# Side-chain changes in a minibinder against a KaiB domain-containing protein

The site on this betaproteobacterial KaiB domain-containing protein posed a problem of mixed chemistry. Aromatic and aliphatic side chains, many of them on loops, lay among polar and acidic groups, so a binder had to cover nonpolar surface without stranding groups that need hydrogen-bond partners. All structures and binding outcomes described here were computed, not measured.

Target sequence: MSTRQPVFKFRLYVADDSLNSAQAQANLRALCRDRLPGRHEVEVVDVFVQPQRALSDGVFLTPTLVKLAPLPQQVIVGTLSHTETVLQALGLESPEP

Starting binder sequence: MSEEEKEMKELMELADKLWDYFVRKYGDIPPDKDIYLRFFKKLIKSGEMKQLAKAIKEILKNQ

The predicted pose of the binder on its target:
Amino acid sequence: MSTRQPVFKFRLYVADDSLNSAQAQANLRALCRDRLPGRHEVEVVDVFVQPQRALSDGVFLTPTLVKLAPLPQQVIVGTLSHTETVLQALGLESPEP
Amino acid sequence: MSEEEKEMKELMELADKLWDYFVRKYGDIPPDKDIYLRFFKKLIKSGEMKQLAKAIKEILKNQ
């Protein structure tokens, strides 16, 4: 059972099986494994299958990550490849040099 | 030209402006413009045109 630590809720918007979308999924999985073991919920949404969900989140570009929880919401566009920048945007500790 | 065709043209012009904004804001945008435009057209067909226009105008207003 998890403790009282917050659970991060993510929604990753993707386009079909594009290489950039696959890269973002892999990068998000690695981030969650390394920094949020047992404290993450990830939903992947294809914008061509559910376009209204993307519009409701203000998402027009894929891949795009939306951190839904903990608040405040954060939106990160791109493949999530710049790990230090992504961690800072999510409010997670960066590795020290 | 019908009202819907006129609204479609206005939305596609907004889509081009929004794309230019994203290129400036993000630099190295991963998806190509063809994917973006195809998705944009999907939004028009499956959602309210007023909601889409409102969302775009809010984004462009903050530049």
């Amino acid at each position: 059972m998890s403790t009282r630590q917050p659970v991060f809720k993510f929604r990753l918007y993707v386009a079909d099986d594009s290489l950039n979308s696959a890269q973002a999924q892999a990068n998000l999985r690695a981030l969650c494994r390394d920094r949020l073991p047992g404290r993450h919920e990830v939903e992947v949404v294809d914008v061509f299958v559910q376009p209204q969900r993307a519009l409701s989140d203000g998402v027009f570009l894929t891949p795009t990550l939306v951190k839904l929880a903990p608040l405040p919401q954060q939106v990160i566009v791109g493949t999530l490849s710049h790990t230090e920048t992504v961690l800072q945007a999510l409010g997670l500790e960066s590795p020290e040099p | 030209m019908s009202e819907e065709e006129k609204e479609m043209k206005e939305l596609m012009e907004l889509a081009d402006k929004l794309w230019d904004y994203f290129v400036r804001k993000y630099g190295d945008i991963p998806p190509d413009k063809d994917i973006y435009l195809r998705f944009f057209k999907k939004l028009i067909k499956s959602g309210e045109m007023k909601q889409l226009a409102k969302a775009i105008k809010e984004i462009l207003k903050n530049q």

The binder had 63 residues in three helices. Helix 1 lay against target F60, L61 and V77, helix 2 ran from target D16 and F48 across to L55 and F60, and helix 3 also met F60. Each round applied its changes to the best design so far, called the template. Changed positions always belong to the binder.

Round 1. The changes were F22->W + Q51->Y. In helix 1, F22 rested on target F60 and L61, while Q51 in helix 3 grazed target Q52 and L55. With both in place, the binder was predicted to underperform the template. W22 kept the same partners, Y51 found no stable one, and binder L18 lost target F60. The larger indole may have crowded its neighbour.

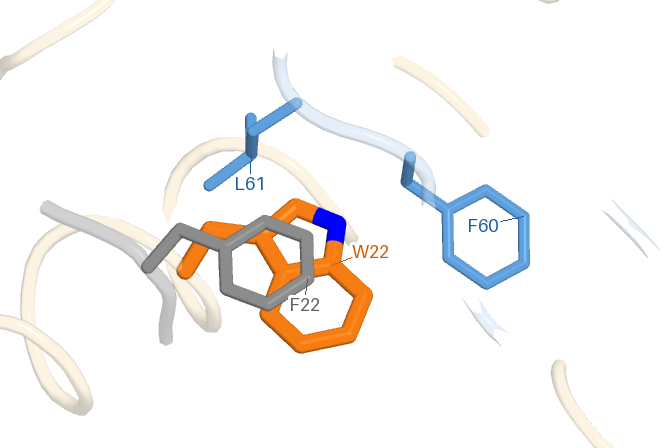
F22->W beside target F60 and L61, with the old side chain gray, the new one orange and target residues blue. Each close-up shows one of several predicted models, with close polar atoms joined by dashes; some don't hold up in repeat predictions, and the text doesn't count them.

Round 2. F39->I + K42->D altered helix 2, where F39 touched target V47, F48, P51, A54 and F60, and K42 touched target F48 and P51. Set against the template, the variant showed inferior predicted binding. I39 reached only V47 and F48, D42 made marginal contact, and binder W19 lost target L61. Both replacements were probably too short to cover this nonpolar patch.

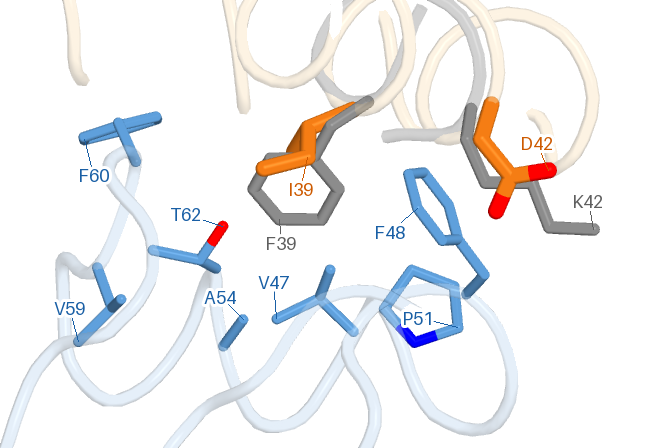
F39->I + K42->D near target V47, F48, P51, A54 and F60.

Round 3. I35->L + Q51->E replaced a helix 2 residue lying on target F48 and the glutamine near target Q52 and L55. The computed affinity roughly equalled that of the template, which was retained. L35 kept F48 and added target A15, while E51 had no lasting contact. Exchanging similar aliphatic groups and giving up a faint contact apparently altered little.

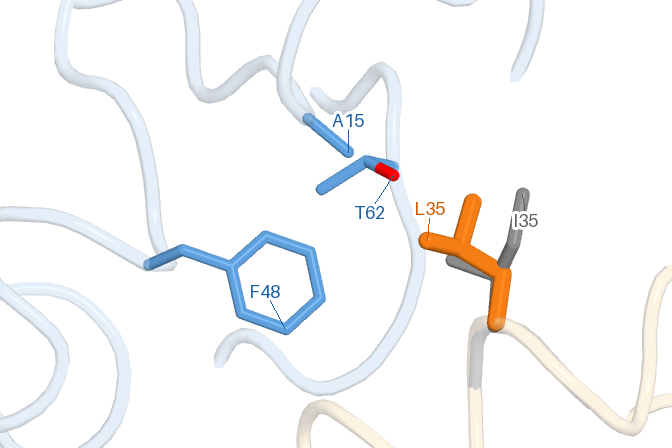
I35->L near target A15, F48 and T62.

Round 4. In L18->M + P31->F, the helix 1 leucine had touched target F60, and the loop proline had only brushed target T62. The pair improved modelled binding and became the template. M18 kept F60, F31 lay against target L61, V77 and G78, and binder L52 and A55 gained target L55 and F60, respectively. The new ring plausibly buried additional surface, although neither change was tested alone.

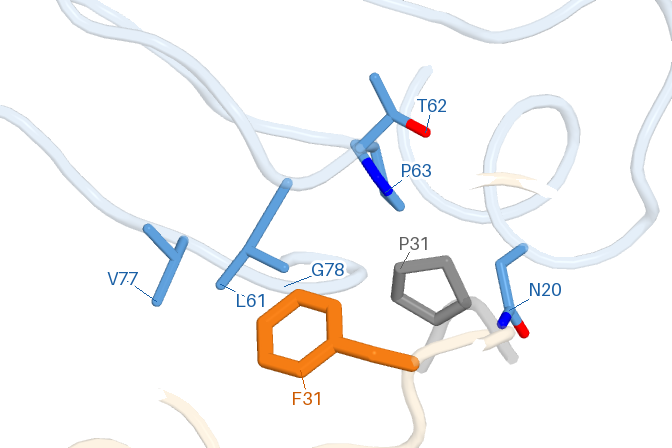
P31->F near target L61, T62, V77 and G78.

Round 5. Under evaluation was M18->L + I29->E + P30->L. M18 contacted target F60, loop residue I29 skimmed target V77 and G78, and P30 made a backbone hydrogen bond to target N20. The result was predicted to bind about as tightly as the template and was not adopted. L18 and L30 preserved their predecessors' contacts, E29 disengaged, and binder I56 gained target F60. Tolerance of leucine at 18 hinted that F31 had mattered more in round 4.

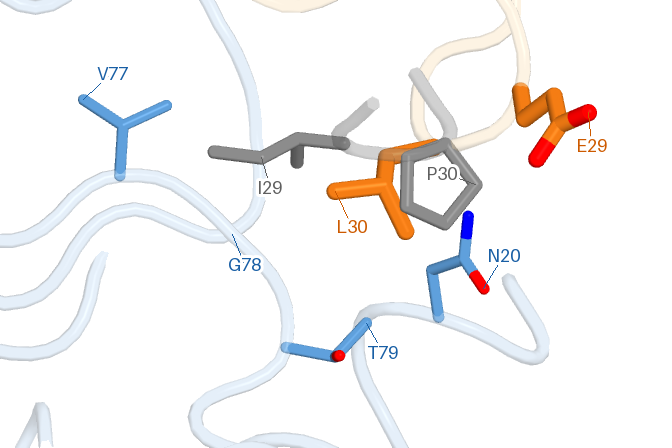
I29->E + P30->L near target N20, V77 and G78.

Round 6. Before I35->S + Q51->M, I35 touched target A15 and F48, while Q51 now lay on target L55 and hydrogen-bonded to S56. With these changes, the binder underperformed the template in the prediction. S35 scarcely reached F48, and M51 kept L55 without the hydrogen bond. Among other shifts, binder F31 lost target V77 and binder Y36 lost target F60. Reduced nonpolar burial, the missing bond or both could have been responsible.

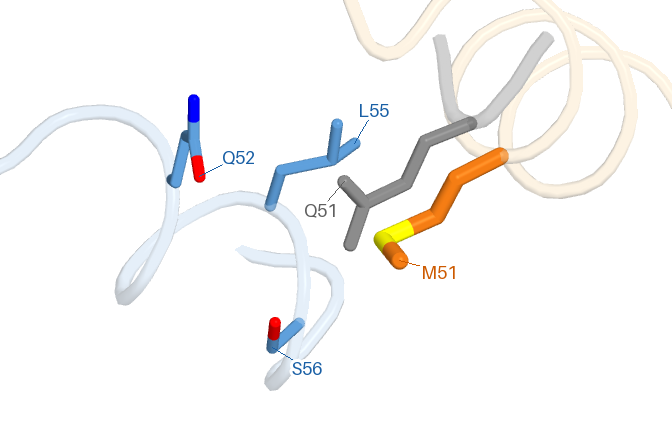
Q51->M near target Q52, L55 and S56.

Round 7. Y36->N + F39->E + F40->S replaced three helix 2 aromatics that all touched target F60, with F39 also spanning target V47, F48, P51 and A54. Compared with the template, predicted binding was far inferior. The variant could not be placed reliably, so its contacts were unknown. Polar and charged groups had probably dismantled the hydrophobic face of the helix.

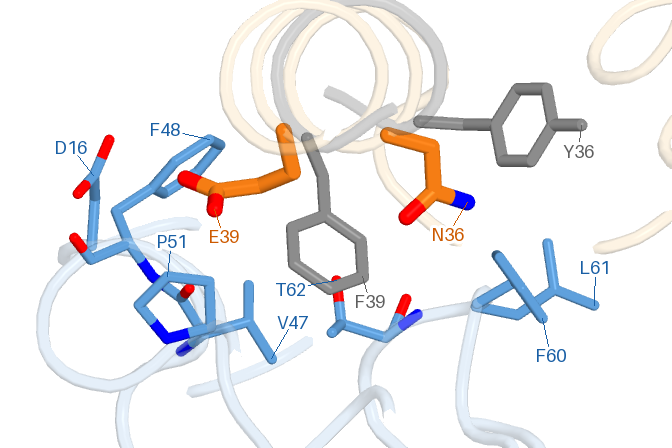
Y36->N + F39->E, laid onto the earlier design's pose, near target V47, F48, P51 and F60.

Round 8. P30->A + I35->L + F39->L involved the backbone link to target N20, the contact with target A15 and F48, and the broad footprint of F39. The expected affinity trailed that of the template. A30 kept the hydrogen bond, L35 held only F48, and L39 retained target V47, F48 and F60 but lost P51 and A54. Since changes at 30 and 35 had been tolerated in rounds 5 and 3, the missing ring was the likeliest cause.

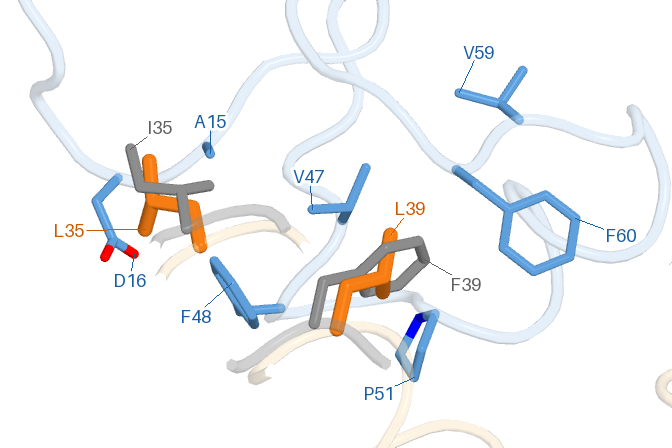
I35->L + F39->L near target A15, V47, F48, P51 and F60.

Round 9. The changes were F22->Y + D34->R + A53->R. F22 lay on target F60 and L61, whereas D34 in helix 2 and A53 in helix 3 had no persistent target partner. The combination improved computed binding and was carried forward as the template. Y22 kept the same partners, and neither arginine engaged the target. The contacts did not explain the gain, which could not be assigned to any one change.

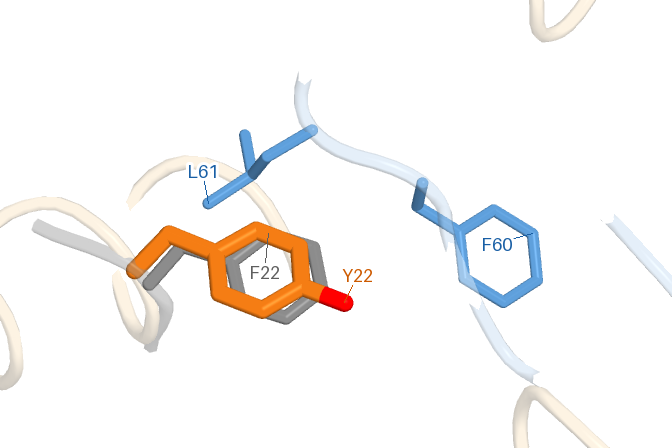
F22->Y beside target F60 and L61.

Round 10. R38->L + F39->M was evaluated next. R38 formed a salt bridge with target D16 and leaned on F48, next to the patch covered by binder F39. The resulting binder was predicted to be much looser than the template. L38 kept F48 but lacked the salt bridge, M39 reached only target V47 and F60, and binder K42, L43 and Q51 each lost a contact. Electrostatic and packing losses probably compounded.

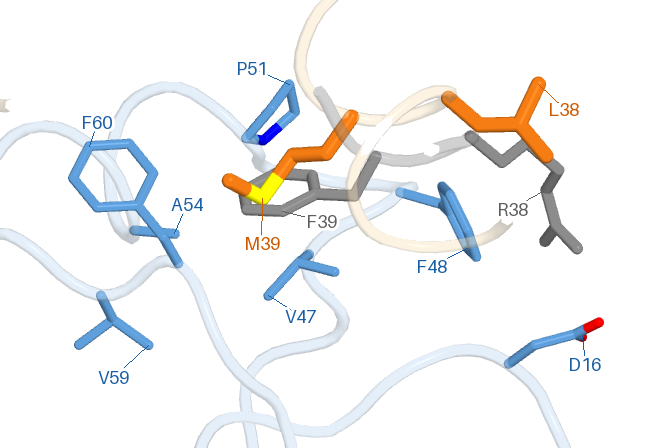
R38->L + F39->M near target D16, V47, F48 and F60.

Round 11. In L43->I + A55->R, the helix 2 leucine had touched target P51, L55 and F60, and the helix 3 alanine had touched F60. With both changes, the modelled binder approximately matched the template, which stayed. R55 hydrogen-bonded to the backbone of target L55 and S56 and lay against L55, G58 and F60. However, I43 lost target P51, and binder F31 and Q51 also shed contacts, so gains and losses may have cancelled.

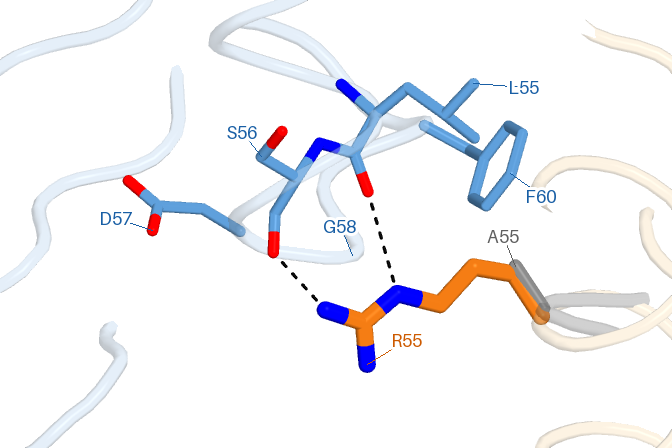
A55->R near target L55, S56, G58 and F60.

Round 12. I35->L + F39->L + L43->I altered the helix 2 stripe that stretched from target F48 across P51 to L55 and F60. Against the template, the variant's computed binding was inferior. L35 kept F48, but L39 lost target F48 and A54, and I43 lost target P51. The changes at 35 and 43 had each appeared in a neutral variant, which again suggested position 39 as the cause.

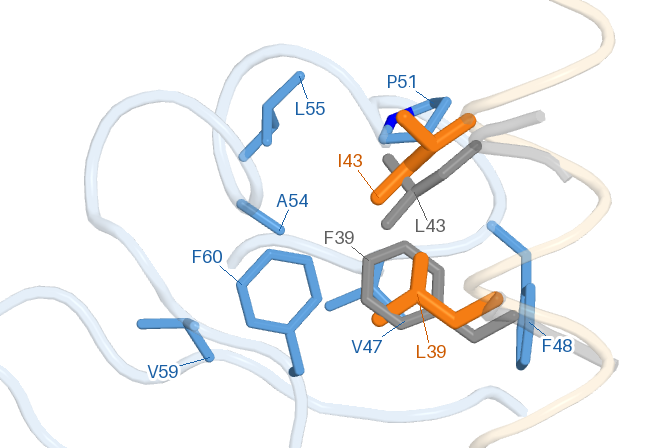
F39->L + L43->I near target F48, P51, A54, L55 and F60.

Round 13. F39->L + Q51->E replaced the ring spanning target F48 and F60 and the amide bonded to target S56. The predicted affinity fell short of the template's. L39 again lacked target F48 and A54, E51 kept target L55 without the bond, and binder F31 lost target T62 and G78. Leucine seemed unable to fill the ring's space, though the glutamate may have contributed.

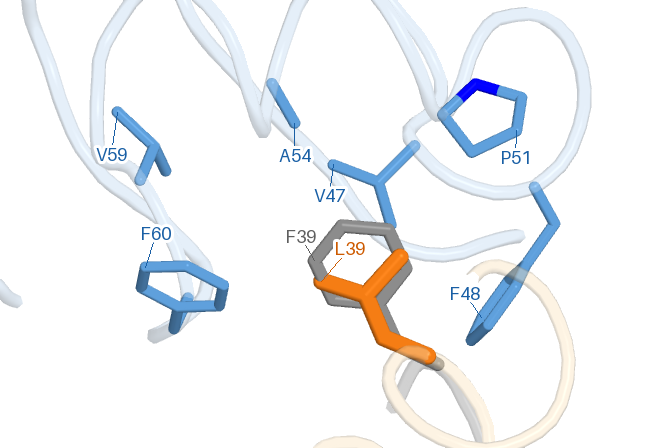
F39->L among target V47, F48, P51, A54 and F60.

Round 14. I35->L + F39->L + Q51->E combined the previous pair with a change to the isoleucine on target F48. This set worsened modelled binding relative to the template. L35 held F48, L39 and E51 behaved as in round 13, and binder L43 lost target F60. Leucine at 35 apparently could not make up for the other two changes.

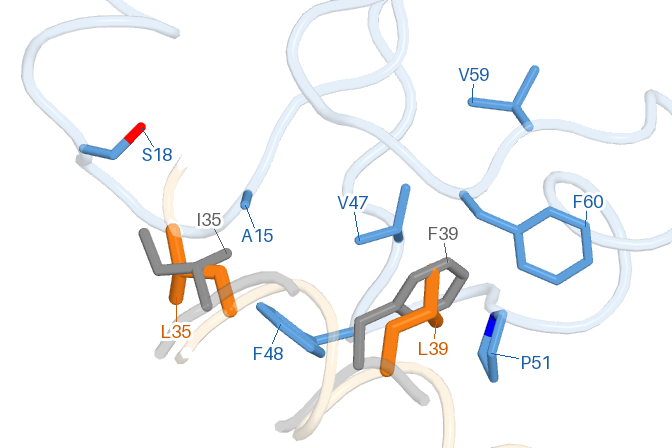
I35->L + F39->L near target V47, F48, P51 and F60.

Round 15. The set examined was Y26->I + F40->V + A55->L. Y26 in helix 1 covered target L61 and V77, while F40 and A55 both met target F60. The product was expected to bind far more loosely than the template. I26 only grazed L61 and V40 had no stable contact, although the new leucine reached target L55 and F60. Removing two aromatic contacts probably outweighed that addition.

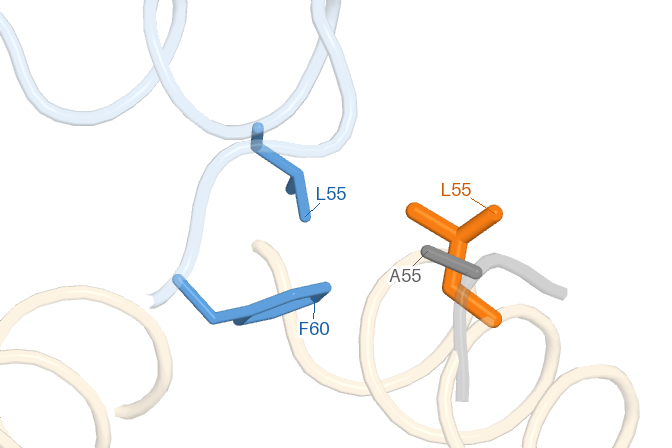
A55->L beside target L55 and F60.

Round 16. P30->A + Y36->F + F39->L affected the backbone link to target N20, a tyrosine on target F60 and L61, and the wide contact made by F39. With these in place, the binder was computed to underperform the template. A30 kept its bond, F36 lost L61, L39 lost target F48 and A54, and binder F40 left target F60. The result fitted the other L39 variants, leaving the role of the tyrosine hydroxyl unresolved.

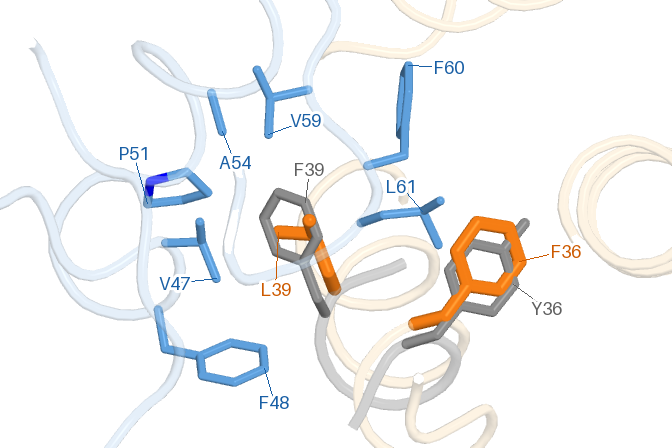
Y36->F + F39->L near target F48, A54, F60 and L61.

Round 17. Before M18->L + I35->V + R38->K, M18 touched target F60, I35 and R38 touched target F48, and R38 paired with target D16. Set beside the template, the variant had inferior predicted binding. All three nonpolar contacts survived, but K38 formed no salt bridge, and hydrogen bonds to target Q52 and S56 disappeared. Positive charge alone seemed insufficient, perhaps because lysine lacks the reach and forked hydrogen-bonding group of arginine.

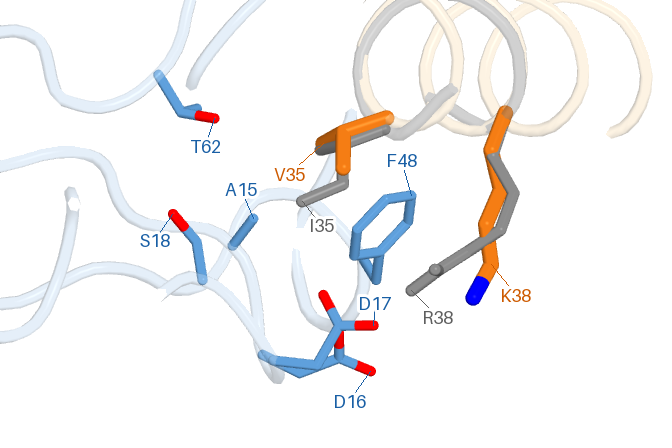
I35->V + R38->K near target A15, D16 and F48.

Round 18. Y26->W + S46->N changed the ring on target L61 and V77 and the helix 2 serine hydrogen-bonded to target Q52. The modelled affinity trailed that of the template. W26 kept both partners, whereas N46 lost the bond and merely brushed target P51. Binder E48 also lost target Q52, and binder F31 lost target T62. Either a poorer fit around Q52 or the bulk of the indole could have accounted for the decline.

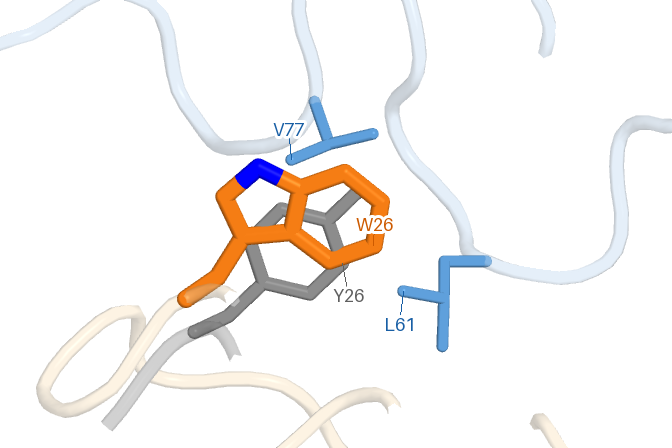
Y26->W beside target L61 and V77.

The best design overall came from round 9 and carried L18->M + F22->Y + P31->F + D34->R + A53->R. It was predicted to bind far better than the starting design, and its interface was modelled with confidence.

Final binder sequence: MSEEEKEMKELMELADKMWDYYVRKYGDIPFDKRIYLRFFKKLIKSGEMKQLRKAIKEILKNQ

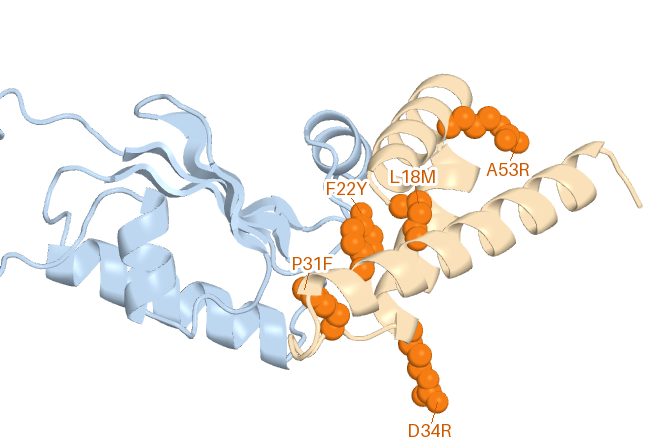
The whole final complex, with the target pale blue, the binder pale orange and side chains that differ from the start as orange spheres.

The predictions favored a broad, aromatic-rich face over target F48, F60 and L61, although every round combined changes and individual preferences remained inferences. The best-supported was phenylalanine at binder position 39, which spanned target V47, F48, P51, A54 and F60; every variant without it fared worse. Binder Y22, Y36 and F40 surrounded target F60, helped by nonpolar side chains at 18, 43, 52, 55 and 59. Binder W19, Y26 and F31 covered target L61, with the latter two extending to V77, and position 35 suited isoleucine or leucine against target F48.

At the polar edges, the predictions favored arginine at binder position 38 for target D16, serine at 46 for target Q52 and, less certainly, glutamine at 51 for target S56. Position 30 kept its backbone bond with each side chain tried. The variants disfavored were those that shrank interface rings, put small polar or acidic groups on the nonpolar face of helix 2, gave up the salt bridge, or carried tryptophan at 22 or 26.